# Side-chain replacements in a minibinder for a Planctopirus Rrf2 regulator

The target was an Rrf2 family transcriptional regulator from Planctopirus.

Target sequence: MKLSRKADYALRILITLAARFGESPISLSELARMNDAPKRFLEHIVLDLKSQGWIESSPGRKGGYVLAQPPEQITMGQVIRFFDGVIAPSPCVSTSAHRPCSQARLCRFRRVLLEIRNFASRYLDNMTLARLIDLDPVEDHEVFALELASGDGI

Starting binder: DLPALVAPHLSAANRREFRRLLRRYRRFERRARRAGRPESWEDMEEFAALYFAFFELRDRAATSPEARAVFDRFLDYLDQ

Here is the predicted structure of the unmutated complex.
Amino acid sequence: MKLSRKADYALRILITLAARFGESPISLSELARMNDAPKRFLEHIVLDLKSQGWIESSPGRKGGYVLAQPPEQITMGQVIRFFDGVIAPSPCVSTSAHRPCSQARLCRFRRVLLEIRNFASRYLDNMTLARLIDLDPVEDHEVFALELASGDGI
Amino acid sequence: DLPALVAPHLSAANRREFRRLLRRYRRFERRARRAGRPESWEDMEEFAALYFAFFELRDRAATSPEARAVFDRFLDYLDQ
């Protein structure tokens, strides 16, 4: 399960704007700089975000973009589903990018993939931008550590 | 012009990668220009892929403030 580049940078824009909800608009050039992304690419993304009513543009010298709804009203699942369709670990359990497998009727591990899909969808549909901006960044040791952090038991 | 300013700051290996990316970008740019149509999502995804490849090369290869500054000007130029 992999986010498209569009969904990835859409979420980055939305999180940036959500963290500053109620503050001054952020220009496209500032959004690009804050997110290490080309402005040309973000221009296309902001059009889609506006079409969904998630952001608004504000004209003028101090213009830019703002979140159009409270951060509690937009979920990670909504954004990913708009750009990438149904959140699924494999095409064989995706309703939006479904690719038939000749073994689908008999494939037992497809049940496991379906359950993973359902869990991911529920989790992301409850993950609001308000919750996202409160999460800590992930450190490298968390990514590369596979053992439980239970040092109290030796 | 800017490519010629970036290349001296790179190792031989990184300069070869920079030139490969430049060839990809120039082919992309020629195709997009010849098409004469508004930029599509496919065009923007190809542009983004090239931009991020250059961005990653800068992070690996531009080890001095001067090299970073020139490379950043190049990235800004691509984004125009």

All structures and binding outcomes here were predicted by a model, and none was measured in the lab.

## Variant 1: Y25E/W41E

Y25E/W41E was predicted to strengthen binding and became the best design so far. In the binder's third helix, Trp41 had rested against the target's Lys6, Phe41, His44 and Ile45. Glu41 traded that broad contact for a salt bridge to Lys6, a plausible benefit on a positively charged patch. In the second helix, Glu25 lost Tyr25's faint contact with target Arg40. Binder Glu39 gained a hydrogen bond to target His44, while binder Glu45 lost its salt bridge to target Arg5.

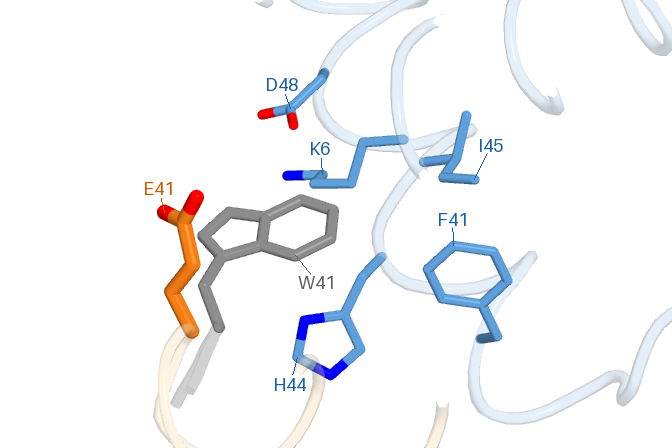
W41E near target Lys6, Phe41, His44, Ile45 and Asp48, with the old side chain gray, the new one orange and target residues blue. In every panel, a dashed line is a polar contact in that particular model; some don't hold up in repeat predictions, and the text doesn't count them.

## Variant 2: M44I/Y77E

M44I/Y77E was superior by the score, and both replacements were kept. In the third helix, Ile44 retained Met44's contacts with target Phe41 and His44 but no longer reached Lys6. A stiffer hydrophobic side chain may suit those two rings. Position 77, in the fourth helix, made no lasting target contact before or after, though an indirect contribution remained possible.

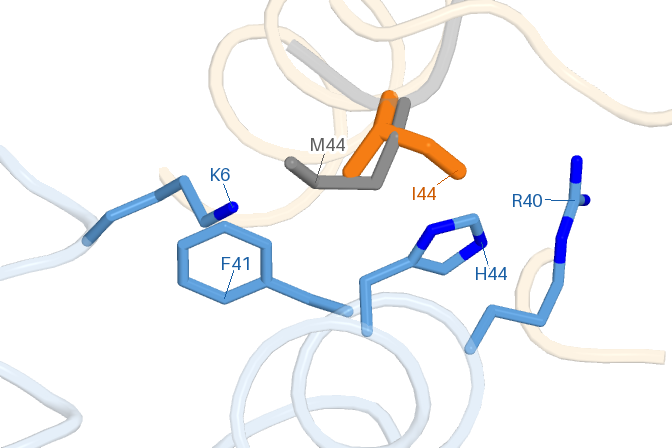
M44I beside target Lys6, Arg40, Phe41 and His44.

## Variant 3: D79E/Q80K

The model rated D79E/Q80K much less likely to bind. Asp79, in the binder's fourth helix, had lain against target Pro38 and Lys39 and hydrogen-bonded to the backbone of Lys39 and Arg40. Glutamate, one carbon longer, kept only the Pro38 contact and the Lys39 bond, suggesting that reach mattered. At the binder's tail, Lys80 grazed target Arg40 as Gln80 had, but brought a like charge.

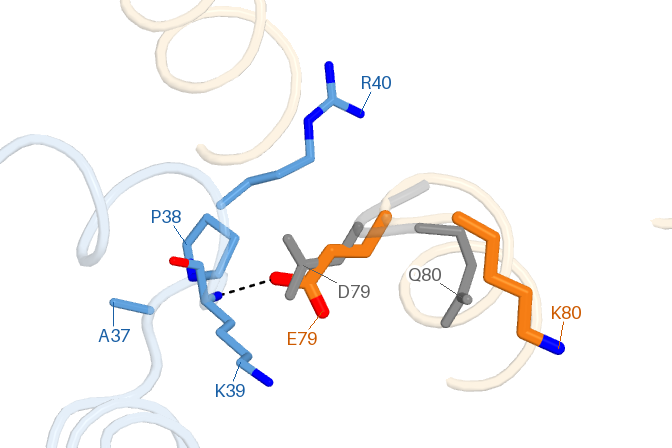
D79E/Q80K with target Ala37, Pro38, Lys39 and Arg40.

## Variant 4: E39M/A49G

E39M/A49G left predicted binding about the same and was not adopted. The binder's loop residue Glu39 had formed a salt bridge with target Arg40 and a hydrogen bond with His44, whereas Met39 only brushed them. Binder Glu29 picked up a salt bridge to Arg40, perhaps compensating. In the third helix, position 49 stayed at the fringe of target Arg5.

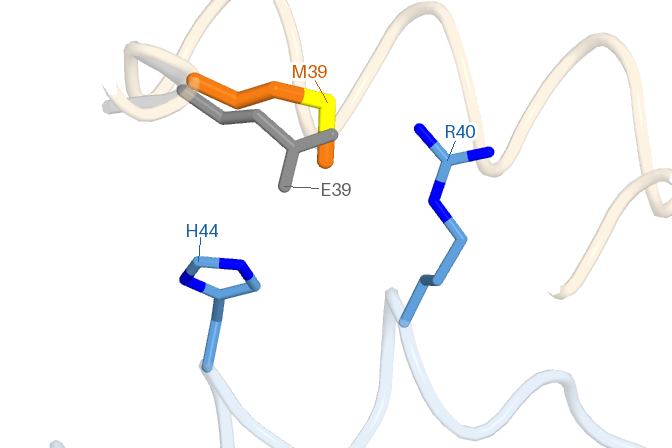
E39M near target Arg40 and His44.

## Variant 5: E39N/F52L/D79E

E39N/F52L/D79E was far inferior by the score. In the third helix, Phe52 had spanned the target's Arg5, Tyr9, Ala37, Pro38 and Phe41, while the smaller leucine reached only the first two. Asn39 also gave up the salt bridge to target Arg40. Glu79 preserved the aspartate's contacts this time, so the lost aromatic coverage was a plausible cause, though not an isolated one.

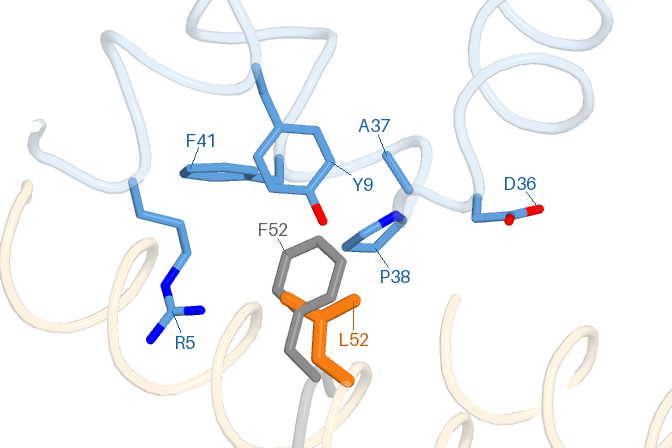
F52L among target Arg5, Tyr9, Asp36, Ala37, Pro38 and Phe41.

## Variant 6: E39M/S40N

With E39M/S40N, the score hardly moved, and the best design so far stood. Met39 leaned on target Arg40, and binder Glu29 again supplied the salt bridge. Neither serine nor asparagine at the binder's loop position 40 engaged the target consistently.

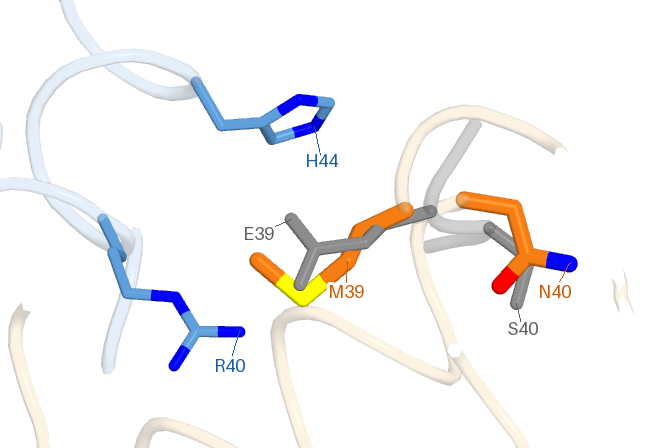
E39M/S40N with target Arg40 and His44.

## Variant 7: S40N/A49G/F55V

S40N/A49G/F55V was about as likely to bind, by the model, and was set aside. Phe55, in the third helix, had rested on target Asp36, which valine scarcely reached. Binder Tyr51 gained contact with target Ala37, and binder Arg58 paired with Asp36, although binder Asp59 brought a like charge close. These shifts may have balanced out. Asn40 and Gly49 changed little at the interface.

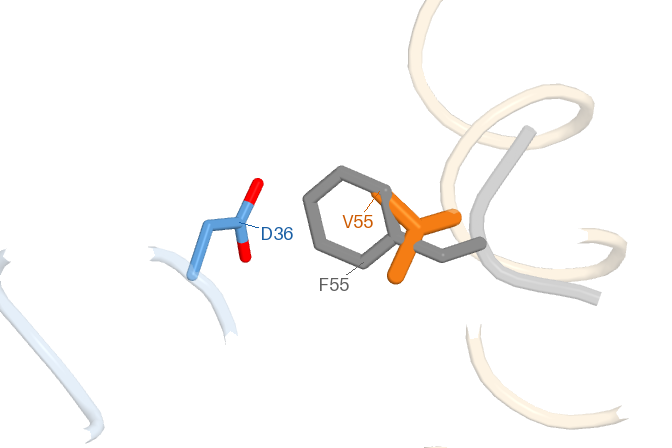
F55V beside target Asp36.

## Variant 8: F47L/A49W/Q80W

F47L/A49W/Q80W was predicted to weaken binding sharply. The model could not place the binder reliably, so the new contacts were unknown. Phe47, in the third helix, had covered target Pro38 and Arg40. Losing that ring could have hurt, as could putting bulky tryptophans at two peripheral binder positions.

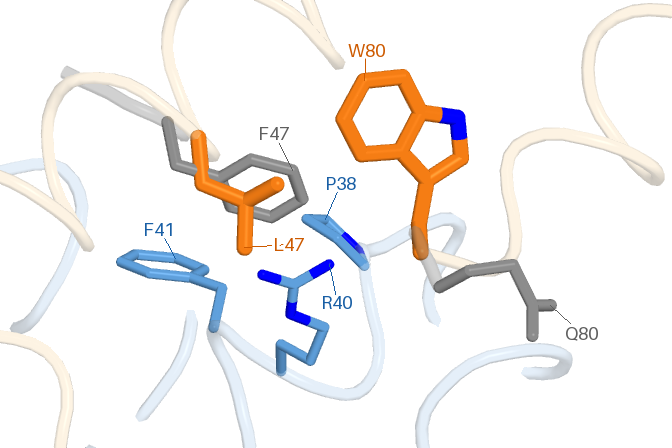
F47L/Q80W with target Pro38, Arg40 and Phe41.

## Variant 9: E39A/Y51L/F55V

E39A/Y51L/F55V proved far inferior by the score, with no dependable binding arrangement. It removed Glu39's polar contacts and two third-helix rings: Tyr51 on target Pro38 and Phe55 on target Asp36. Earlier variants had tolerated both F55V and the loss of Glu39, which cast suspicion on Y51L, although the combination might have been responsible.

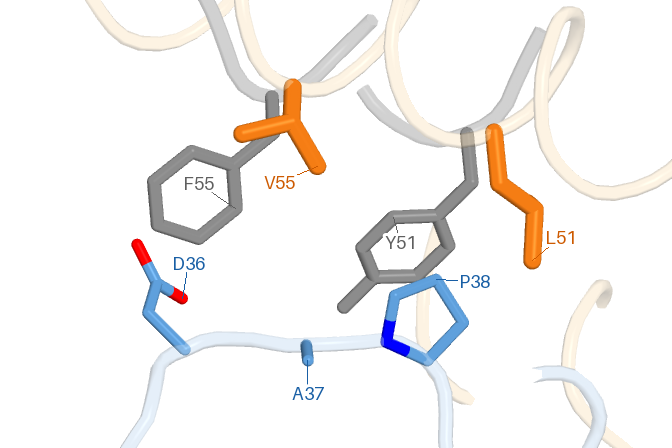
Y51L/F55V near target Asp36, Ala37 and Pro38.

## Variant 10: F47I/D79H

By the model, F47I/D79H was much less likely to bind, and its placement was uncertain. Both original side chains had gripped the target's Pro38 to Arg40 stretch. Isoleucine lacks phenylalanine's flat face, and histidine lacks the carboxylate that accepts backbone hydrogen bonds so well. Either loss might have mattered.

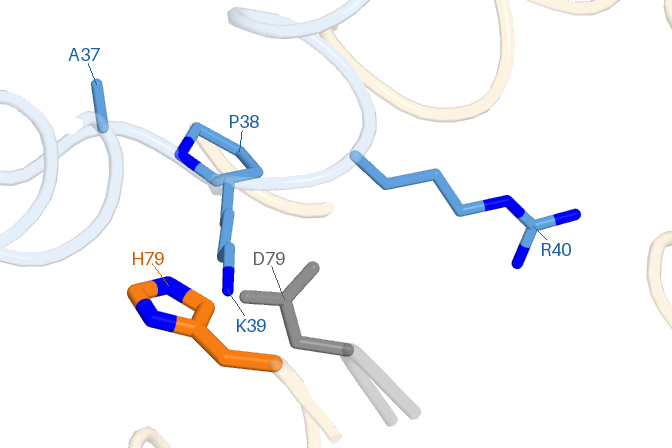
D79H beside target Ala37, Pro38, Lys39 and Arg40.

## Variant 11: F47L/F52S

Predicted binding weakened greatly with F47L/F52S. Leu47 still met target Pro38 and Arg40, but Ser52 exchanged a wide aromatic footprint for a hydrogen bond to target Arg5. Binder Asp79 also lost its bond to the backbone of target Arg40. New contacts from binder Glu29, Glu45 and Ala48 apparently could not make up the difference.

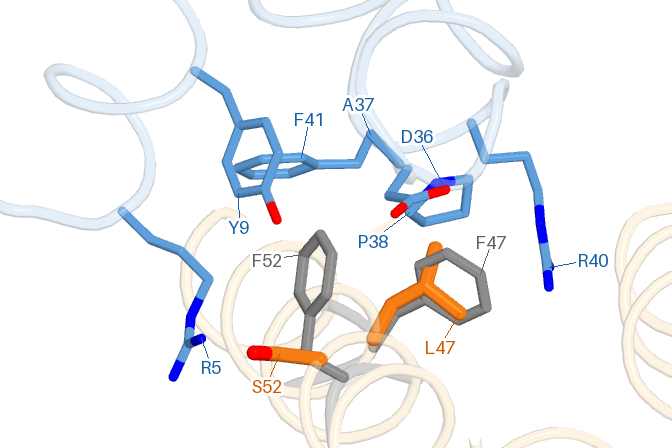
F47L/F52S with target Arg5, Tyr9, Asp36, Ala37, Pro38, Arg40 and Phe41.

## Variant 12: E39M/Y51W/L78I

E39M/Y51W/L78I was more likely to bind, by the model, and became the best design so far. Tyr51 had touched only target Pro38, whereas tryptophan's larger ring system extended over Asp36, Ala37 and Pro38. In the fourth helix, Ile78 made a backbone hydrogen bond to target Arg40, which Leu78 had only skimmed. Binder Glu29 again took over position 39's salt bridge. Since E39M had appeared in two neutral variants, the gain probably came from one or both of its companions.

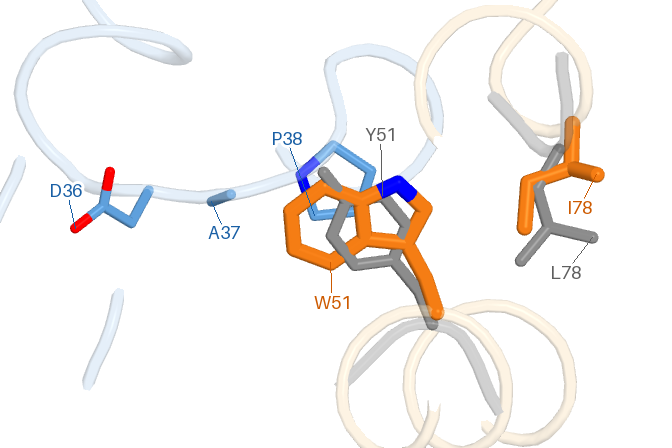
Y51W/L78I with target Asp36, Ala37 and Pro38.

## Variant 13: E41K/D79N

E41K/D79N was predicted to weaken binding substantially. Binder Lys41 settled against target His44 and lost the salt bridge to Lys6, a cost apparently not repaid by removing a like charge near target Asp48. Asn79 kept the aspartate's contacts, but a neutral amide is generally a weaker hydrogen-bond acceptor. Both replacements removed negative charge facing a basic surface.

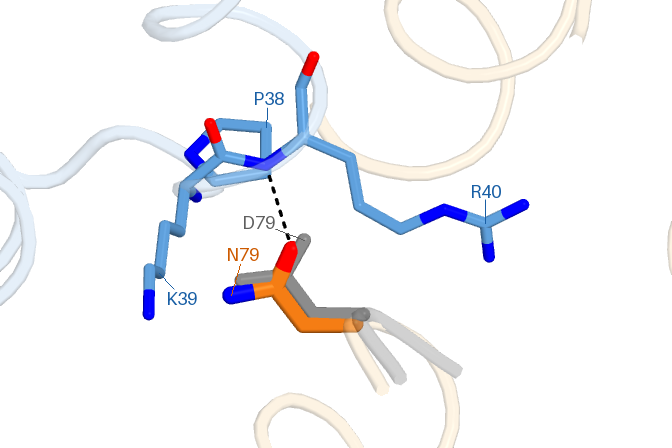
D79N beside target Pro38, Lys39 and Arg40.

## Variant 14: M39Q/E45V/F47Q

The score placed M39Q/E45V/F47Q far below the best design so far. Both glutamines hydrogen-bonded to target Arg40, but Phe47's packing on Pro38 and Arg40 disappeared. So did the bonds from binder Glu29 and Ile78 to Arg40, and binder Ile44's contact with target Phe41. In the third helix, Val45 lost a light touch on target Arg5 and Lys6. The new polar bonds seemed a poor exchange.

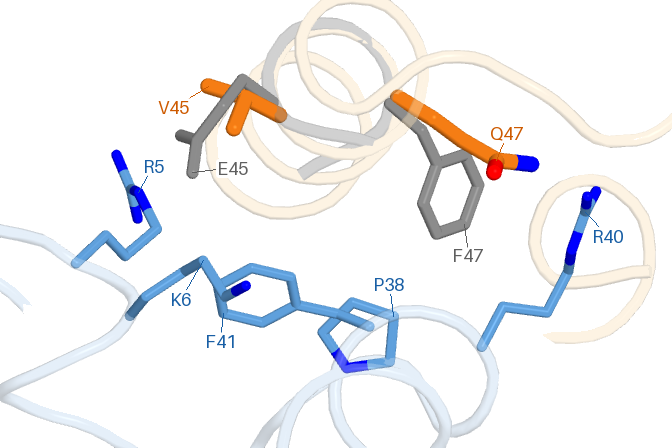
E45V/F47Q with target Arg5, Lys6, Pro38, Arg40 and Phe41.

## Variant 15: E29W/A48D

E29W/A48D was much less likely to bind, by the model, which found no convincing placement. Tryptophan could not reproduce the salt bridge from the second helix's Glu29 to target Arg40. In the third helix, Ala48 had nestled against target Phe41, where a charged aspartate would probably be costly to bury.

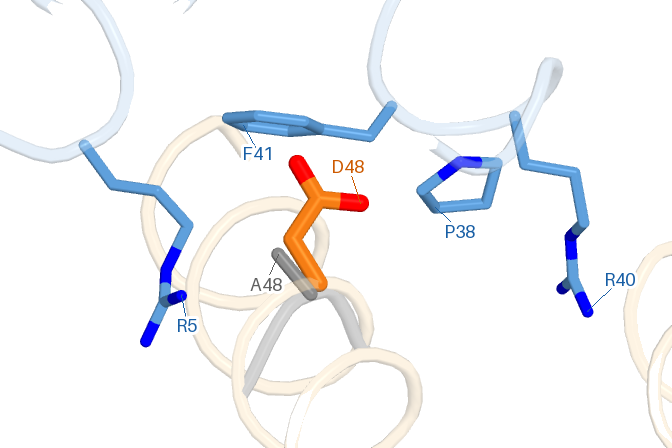
A48D, overlaid on the earlier design's pose, with target Arg5, Pro38, Arg40 and Phe41.

## Variant 16: W51I/D79Y

W51I/D79Y brought a steep drop in predicted binding and left the binder's position unresolved. Isoleucine was probably too small to cover target Asp36 through Pro38 as Trp51 had. Tyrosine, in turn, seemed ill suited to Asp79's close approach to the backbone of target Lys39 and Arg40.

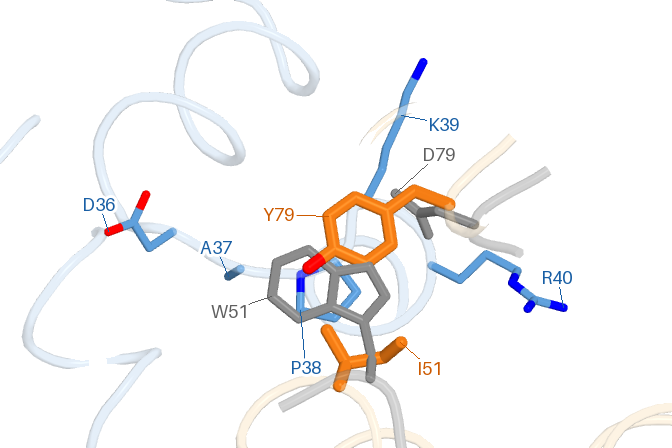
W51I/D79Y with target Asp36, Ala37, Pro38, Lys39 and Arg40.

## Variant 17: A49D/W51I

A49D/W51I was far inferior by the score. Ile51 retained only target Pro38 from the tryptophan's footprint, and binder Phe47 lost contact with that proline. Asp49 gained a salt bridge to target Arg5, binder Arg58 paired with target Asp36, and binder Phe55 reached target Ala37 and Pro38. These additions apparently did not replace the large ring.

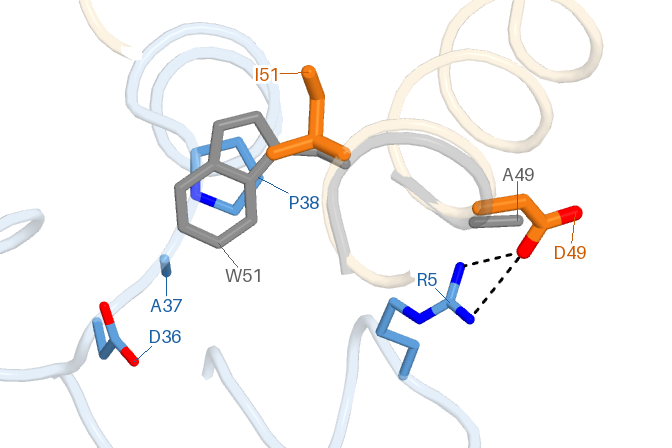
A49D/W51I with target Arg5, Asp36, Ala37 and Pro38.

## What the predictions favored

Variant 12 was the best overall, carrying Y25E/E39M/W41E/M44I/Y51W/Y77E/L78I. It was far superior to the starting binder by the score, and its interface was modelled with confidence.

Final binder: DLPALVAPHLSAANRREFRRLLRRERRFERRARRAGRPMSEEDIEEFAALWFAFFELRDRAATSPEARAVFDRFLDEIDQ

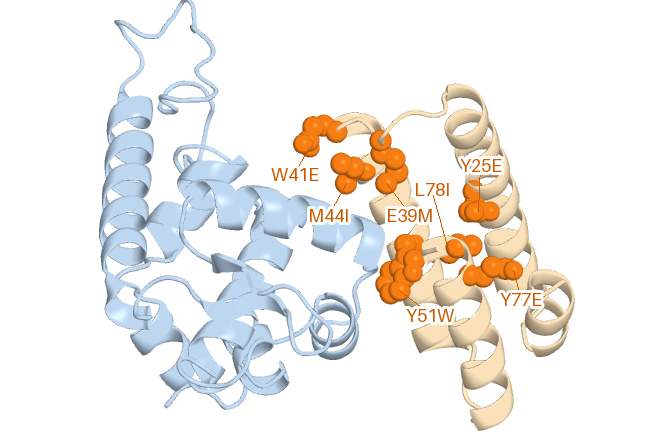
The final complex, with the target pale blue, the binder pale orange and side chains that differ from the start as orange spheres.

Because replacements always came in groups, the preferences at single positions were inferences. The predictions favored aromatic coverage of the target's Asp36 to Pro38 loop and its neighbors, using binder Phe47, Trp51 and Phe52. Against target Phe41, they favored the binder's hydrophobic Ile44 and small Ala48.

Around that core, the model preferred acidic binder residues: Glu41 for target Lys6, Glu29 for target Arg40, and the short Asp79 for the backbone of target Lys39 and Arg40. Binder Ile78 added a backbone hydrogen bond to Arg40. Binder positions 39, 40 and 55 tolerated some change, as did glycine at 49.

The predictions argued against non-aromatic side chains at binder positions 47, 51 and 52, any of the tested substitutes for Asp79, a positive charge facing target Lys6, and an acid against target Phe41. Extra polar contacts never rescued a variant that had lost one of the three central rings.